A methionine on one of the target's helices lies in the middle of this binding site, offering a flexible, nonpolar side chain for a binder to lean on. The target is a serine/threonine protein kinase from Parageobacillus caldoxylosilyticus, and the binder is a 63-residue minibinder.

Target sequence: MSKHCLVQRRMRYITNYCPFSLCICYAQTSKRRSFTNLSFLVILSCKMKRNVRRCFQMGNLIVECPGCKLKLPSKNLEPCDRYHASGECWQLYGELAAYNMSKNDPAFIHQLAVDAYGAQHSGGVTRNITTAFALIGLYLSIECGYTGRQVQKAHMELAKRRHDWPRFEPPHQTYSLTVFDVLRVEPGKKRDEMLKAWAEDVWKSWEHYHDWVRTICHQWLNR

Starting binder: MRKVLIIILNYFKNQYDDKSSKKVKKIVDKYEKKGDSKKLIKKLKKEFPGAHPDAFDTFKRYA

Structure prediction before any mutation:
Amino acid sequence: MSKHCLVQRRMRYITNYCPFSLCICYAQTSKRRSFTNLSFLVILSCKMKRNVRRCFQMGNLIVECPGCKLKLPSKNLEPCDRYHASGECWQLYGELAAYNMSKNDPAFIHQLAVDAYGAQHSGGVTRNITTAFALIGLYLSIECGYTGRQVQKAHMELAKRRHDWPRFEPPHQTYSLTVFDVLRVEPGKKRDEMLKAWAEDVWKSWEHYHDWVRTICHQWLNR
Amino acid sequence: MRKVLIIILNYFKNQYDDKSSKKVKKIVDKYEKKGDSKKLIKKLKKEFPGAHPDAFDTFKRYA
């Protein structure tokens, strides 16, 4: 049970469900709408007059991310195709990625976010190598003091040496932090500190693989 | 400067060596004049096939 996943959104009660990251019922005027392009959803009933925002105020569903369990209002996004994540969670992560990439980042803290997200969204469609490299990256960064560039070099070296990776059993306990906790902190040093705390929380949750990761790094990377 | 170009330049500057960063800057300068971010991203993917695919998803989002 995620302590931080819940943002209470006031859903408009209503007699229908508008699905409605797209929303719906535009302008219920008969002339300018075609609801057929909403076939993935129930046809909307309603746009009365002007503003599509009125329609989507009516009862957004909540989507729980299958990896980190973060609950977000649905935007009717498809699940992520590379990580065991809802599309809504993946979209939030994309904001963090853009923030990290938009700044001068000599230690390349972005790599820490990549590894934290990958480990936190293990399972489902996530490839075994993705989880393995995420865990190794977290170890190298958190316990060995590697910069993100050093982690990436280690990942490239390891990929040349070993091609098969085991299936991982994700933590059974709910994580304490998600990408949402990082993004709600103001940009700058405090956000970067929360990002590191998030990565440490994810690494801690994977304690049952710590010895395996240390063995792999010692054997294949001389660490 | 467009946000996608800032993201691309900083990503490669932060992650790759100076030689690769200079190569990326030349590619970005060429495509900036045309304003065609989709062709830019396609060219970068070809030139750096080992780069993490998540980075290119971010580039595309801001294209």

Structures and outcomes alike are computed, with each change judged from a predicted interface rather than measured.

The methionine is M101. The binder's first helix runs past it and on toward the target's K103 to F108 loop, while the fourth helix reaches from M101 toward the target's W90 and R82. Binder residue N10 hydrogen-bonds to the backbone of the target's S102. Each variant is made from the parent, meaning the best design so far. Replacements are always in the binder, and the partners they touch belong to the target.

The first variant combines P53A, F59Y and Y62L on the fourth helix. P53 rests against R82, F59 grazes M101, and Y62 lies on A98. The predicted consequence for complex formation is a large loss. The variant has no reliable placement on the target, so there are no new contacts to read. A smaller side chain at 62 may cover A98 less well, but the other replacements could matter as much.

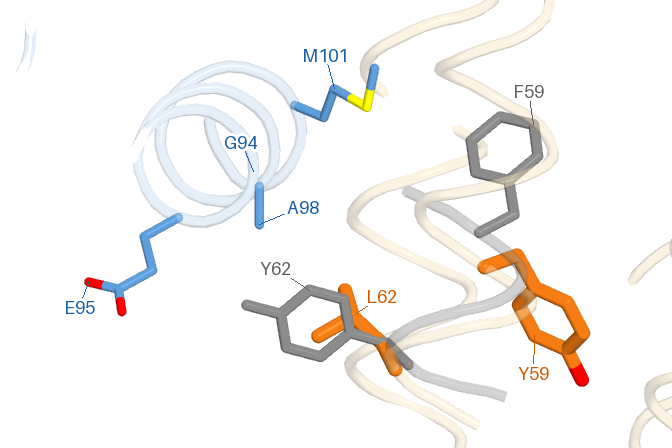
Y62L and F59Y are laid onto the parent's pose near the target's E95, A98 and M101, with old side chains gray, new ones orange and target residues blue. Here and below, any dashes link polar atoms that lie close in one sampled model; the text goes by what most predictions agree on, which may be fewer bonds.

Y11H, N14F and Y16G come next. Y11 lies against M101 and F108, N14 hydrogen-bonds to the backbone of K103 and D105, and Y16 uses its own backbone to bond to R149. Carrying these, the binder is probably far weaker than the parent, and its position becomes uncertain. Phenylalanine cannot make the amide's hydrogen bonds, histidine offers less nonpolar surface, and glycine may loosen the loop.

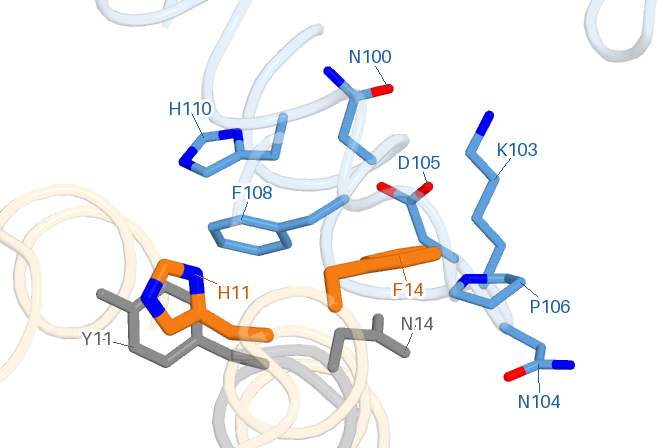
N14F and Y11H are overlaid on the parent's pose beside the target's K103, D105 and F108.

Another variant brings together Y11N, Q15Y and D17L. Y11 covers M101 and F108, Q15 touches F108 and hydrogen-bonds to Q152, and D17 just reaches R149. Given these replacements, the binder will likely bind much worse. No trustworthy complex emerges, perhaps because a small, polar asparagine cannot stand in for the ring at 11.

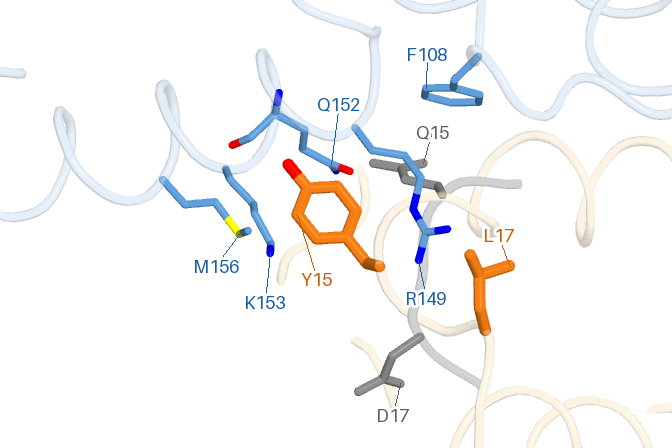
Q15Y and D17L are overlaid on the parent's pose near the target's F108, R149 and Q152.

I6L, I7V and D17E each preserve their residue's chemical character. I6 brushes M101 and S102, I7 sits against A98, M101 and S102, and D17 skims R149. Predicted affinity is greatly diminished, and the binder finds no definite seat. Valine may be too short to fill the space at 7, although the contacts do not really explain so large a response.

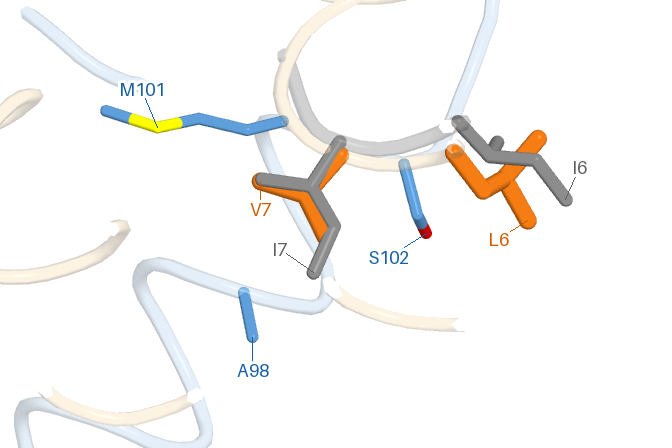
I7V and I6L are shown with the target's A98, M101 and S102.

I7M and D17E revisit the contacts with the A98 to S102 stretch and R149, joined by R61M. In the parent, R61 forms a salt bridge with E95 and a hydrogen bond to the backbone of Q91. The computed result is a loss. M7 keeps isoleucine's partners, E17 grazes K153, and M61 settles against W90 and G94. Elsewhere, N10 gains a bond to the M101 backbone, Y11 meets H110, and T58 meets A97. These additions may fail to repay the arginine's lost polar interactions.

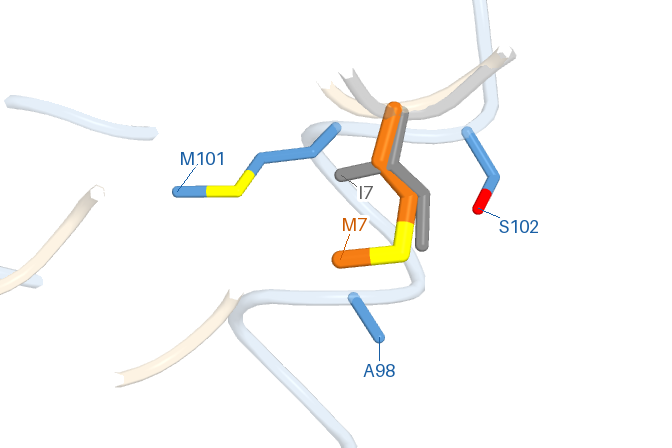
I7M is shown beside the target's A98, M101 and S102.

N14R, Q15T and D57I alter polar contacts on both helices. N14 bonds to the backbone of K103 and D105, Q15 bonds to Q152, and D57 pairs with R82. This variant is probably a much weaker binder than the parent, and it cannot be placed with confidence. Isoleucine cannot form a salt bridge, and arginine may be too long to reproduce asparagine's close fit to the loop.

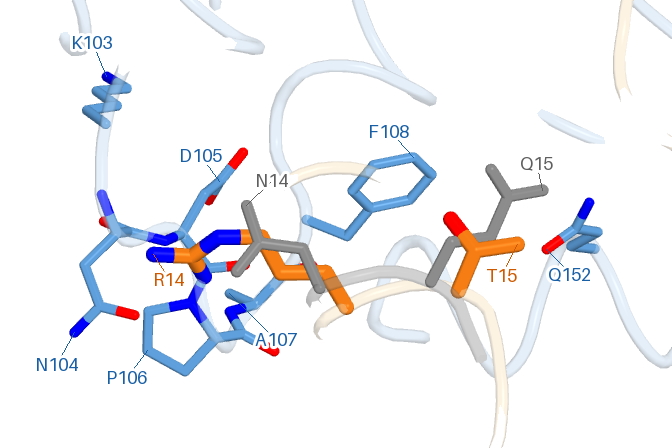
N14R and Q15T are overlaid on the parent's pose by the target's K103, D105, F108 and Q152.

Y11R, Q15W and Y16S change the end of the first helix and the loop beyond it. Y11 and Q15 both touch F108, while the Y16 backbone bonds to R149. With these, the binder is expected to hold the target far less well. Its pose is unresolved. Arginine brings charge to a nonpolar patch, and tryptophan may crowd the space beside Q152.

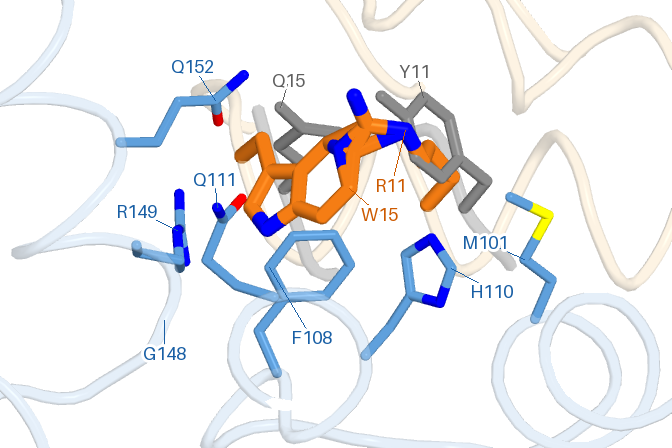
Q15W and Y11R are overlaid on the parent's pose near the target's M101, F108, R149 and Q152.

In K13R, R61P and Y62L, the outgoing residues are a lysine that skims N104, the arginine that bonds to Q91 and E95, and the tyrosine on A98. Modelled affinity falls far below the parent's, with no dependable arrangement of the two proteins. Proline removes the charge at 61 and lacks the backbone NH that a helix needs, so it could also disturb its neighbours.

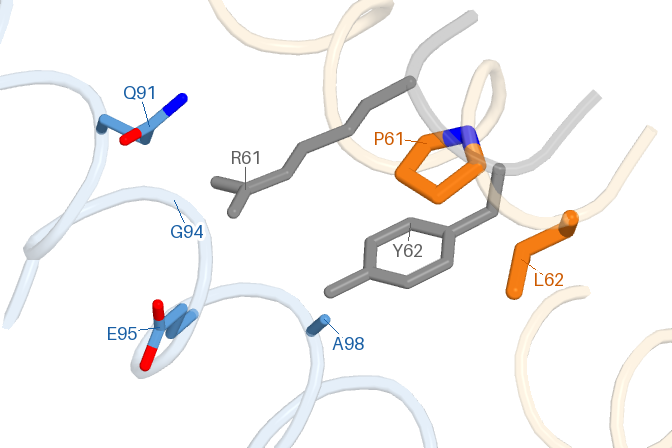
R61P and Y62L are overlaid on the parent's pose beside the target's Q91, E95 and A98.

K3F, Q15V and G50E are spread across the binder. K3 grazes S102, Q15 touches F108 and bonds to Q152, and G50 has no consistent partner. The predicted effect on complex formation is a gain. F3 lies against A98 and S102. V15 gives up the bond to Q152 but keeps F108, and its backbone bonds to R149, while E50 makes no lasting contact. A ring covering the small A98 and S102 side chains and a compact nonpolar group beside F108 are both plausible contributors, though neither is tested alone. This variant becomes the parent, with all its replacements carried forward.

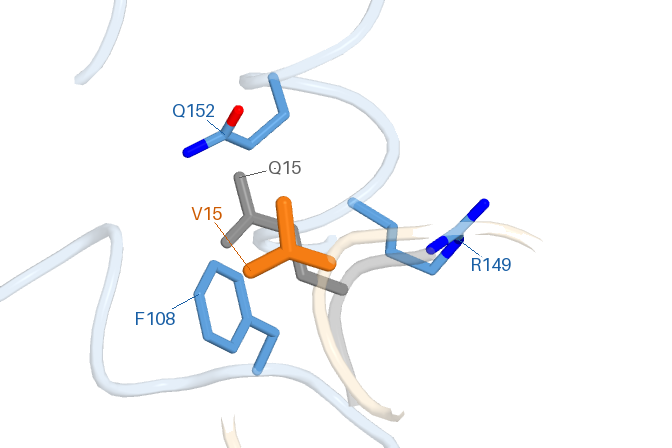
Q15V is shown with the target's F108, R149 and Q152.

I7L, D18E and R61Q are made on this new parent. Here I7 rests against M101 and S102, D18 has no regular partner, and R61 only brushes W90, Q91 and G94. The resulting binder is probably far weaker, and no clear pose is found. The contacts offer little explanation, since the change at 7 is conservative and the other positions are hardly engaged.

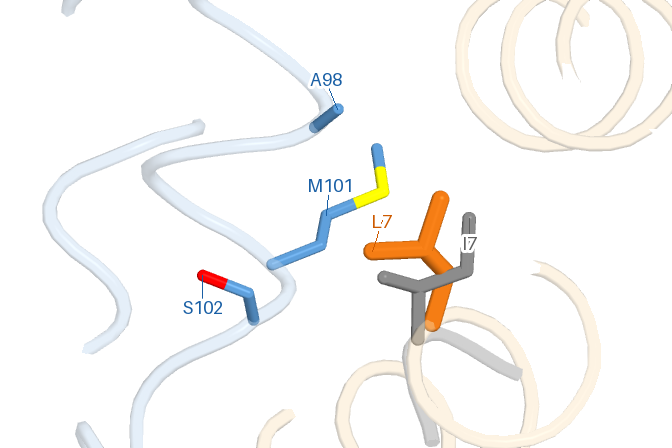
I7L is shown next to the target's A98, M101 and S102.

V15Q restores the starting glutamine, alongside D17Y and D57L. V15 touches F108, D17 skims R149, and D57 pairs with R82 while leaning on W90. If given these, the binder will likely bind much worse. Its placement is unreliable. Glutamine at 15 is compatible with the starting complex, so suspicion falls more on the removal of the aspartates, particularly the partner of R82.

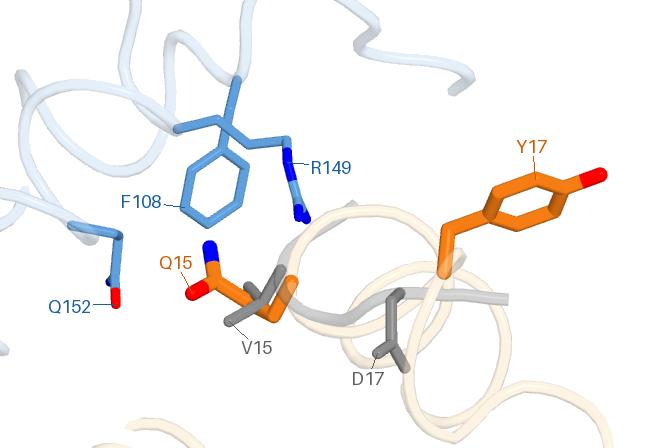
V15Q and D17Y are overlaid on the parent's pose near the target's F108, R149 and Q152.

F3Q, D54F and A55Y follow. F3 covers A98 and S102, and A55 grazes M101. D54 forms a salt bridge with R82, hydrogen-bonds to Y83, and nestles against Y83 and W90. Expected affinity is sharply reduced, and the prediction settles on no pose. Large rings at 54 and 55 may not fit, and phenylalanine can make none of the aspartate's polar bonds.

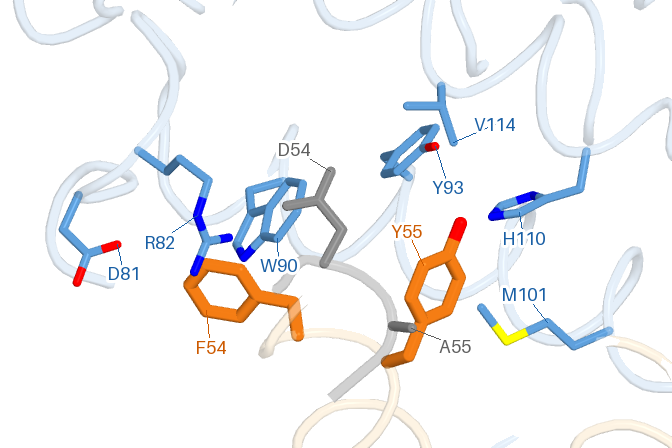
D54F and A55Y are overlaid on the parent's pose among the target's R82, W90, Y93 and M101.

With F3E, D54E and Y62D, the rings that flank A98 become acids, and the aspartate by R82 and Y83 lengthens by one carbon. The computed outcome is a large loss, without a credible complex. Charges beside the nonpolar A98 are probably costly, so this says little about whether glutamate alone would serve at 54.

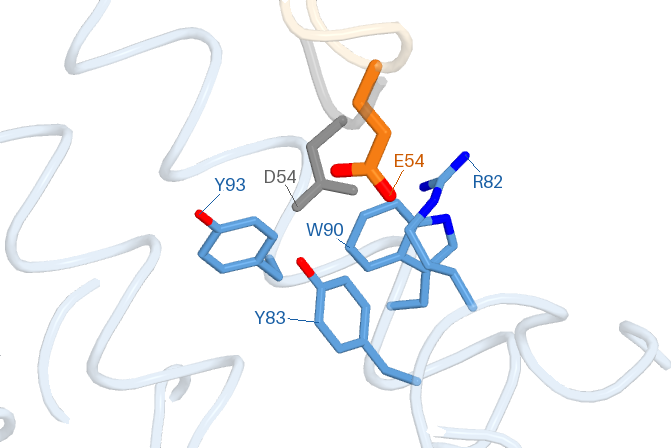
D54E is overlaid on the parent's pose with the target's R82, Y83, W90 and Y93.

D54F, A55M and T58I make the fourth helix more hydrophobic. D54 bonds to R82 and Y83, A55 brushes M101, and T58 fits against A97, A98 and M101. Carrying them, the binder probably falls far short of the parent. It has no well-defined position, suggesting that added nonpolar bulk does not substitute for a close fit and polar bonds here.

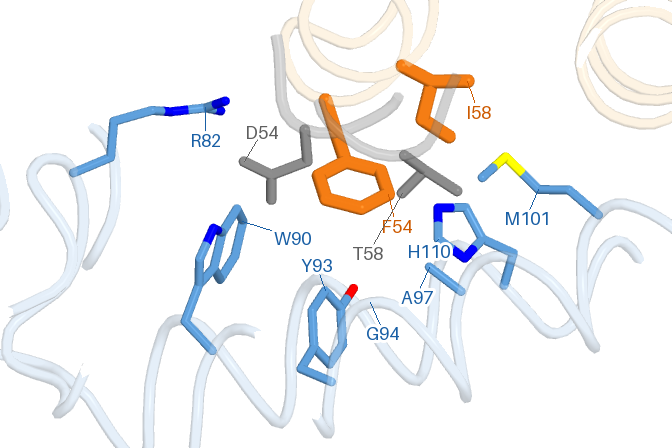
D54F and T58I are shown among the target's R82, W90, A97 and M101.

T58A, R61L and Y62T shrink side chains on the same helix. T58 meets A97, A98 and M101, R61 skims W90, Q91 and G94, and Y62 lies on A98. The binder will likely bind much less well with these, and its docking is uncertain. Together they may leave too little surface against the target's helix.

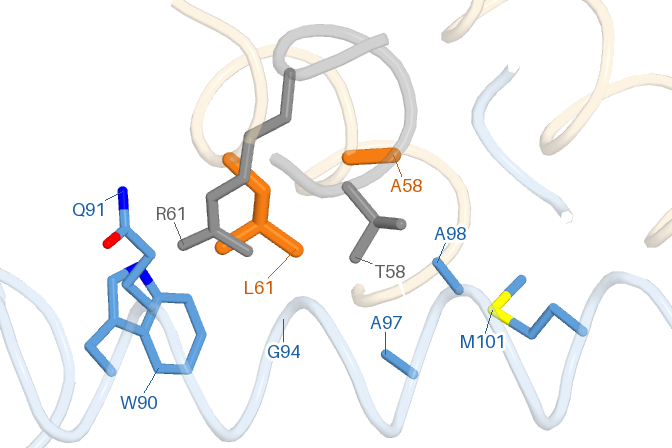
R61L and T58A are shown with the target's W90, G94, A98 and M101.

I7V, F59S and Y62F trim residues around the central methionine. I7 touches M101 and S102, F59 grazes M101, and Y62 touches A98. Predicted affinity drops steeply, and no convincing pose remains. The ring at 62 survives, so the shorter valine or the lost ring at 59, which may support the binder's own fold, could be responsible.

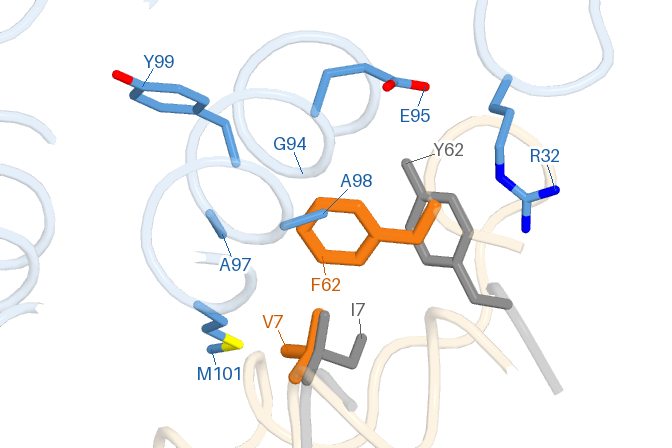
Y62F and I7V are overlaid on the parent's pose near the target's E95, A98 and M101.

I6T, I7L and H52S alter the first helix and the loop before the fourth. I6 brushes M101 and S102, I7 rests against both, and H52 lies on V114. The predicted consequence is a large gain, and the binder shifts on the target. T6 still makes only light contact, L7 reaches A98 as well as M101 and S102, and S52 grazes Q152. Y11 gains a hydrogen bond to Q152, N14 meets P106, and E50 meets M156, while T58 leaves A98. Leucine at 7 also appears in a much weaker variant, so its value is not established alone. Removing the histidine's bulk may allow the shift, as D54 now lies against V114. All of these replacements are kept.

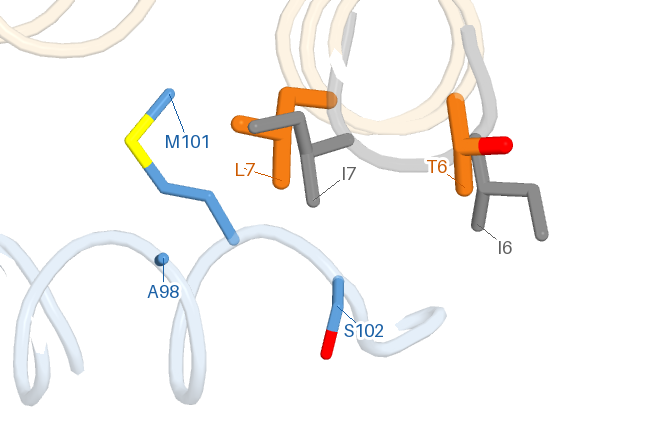
I7L and I6T are shown with the target's A98, M101 and S102.

This variant is the best overall. It carries K3F, I6T, I7L, Q15V, G50E and H52S, has a confidently modelled interface, and is predicted to bind far better than the starting design.

Final binder: MRFVLTLILNYFKNVYDDKSSKKVKKIVDKYEKKGDSKKLIKKLKKEFPEASPDAFDTFKRYA

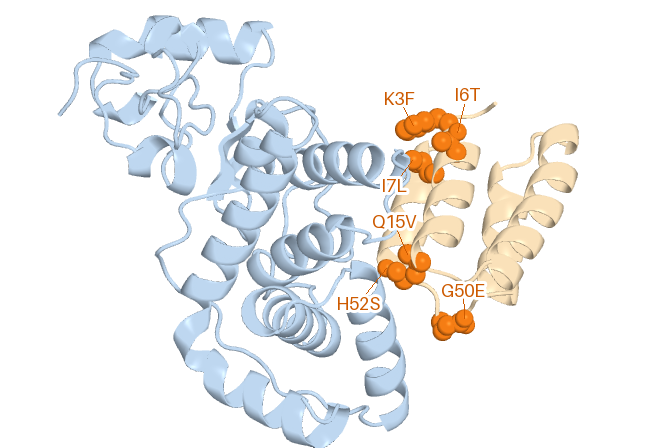
The final complex shows the target in pale blue and the binder in pale orange, with side chains that differ from the start as orange spheres.

The predictions favor nonpolar cover over the target's A98, M101 and F108. In the best design, this comes from rings at binder positions 3, 11, 59 and 62, leucine at 7, valine at 15 and a compact threonine at 58. Around that patch, the asparagines at 10 and 14 bond to the target's backbone, the Y11 hydroxyl reaches Q152, and the binder's backbone at 15 and 16 meets R149.

On the other flank, the predictions favor short acids, with D54 now hydrogen-bonding to the target's Y93 and H110, and D57 pairing with R82. Arginine at 61, lying against the target's W90 and G94, and a small residue at 52 complete the preferred arrangement. They disfavor variants that put charge over the nonpolar patch, replace Y11 or N14, shorten position 7 to valine, put proline in the fourth helix, or trade its aspartates for hydrophobic groups. Because every variant changes several residues, these preferences apply most firmly to the combinations tried.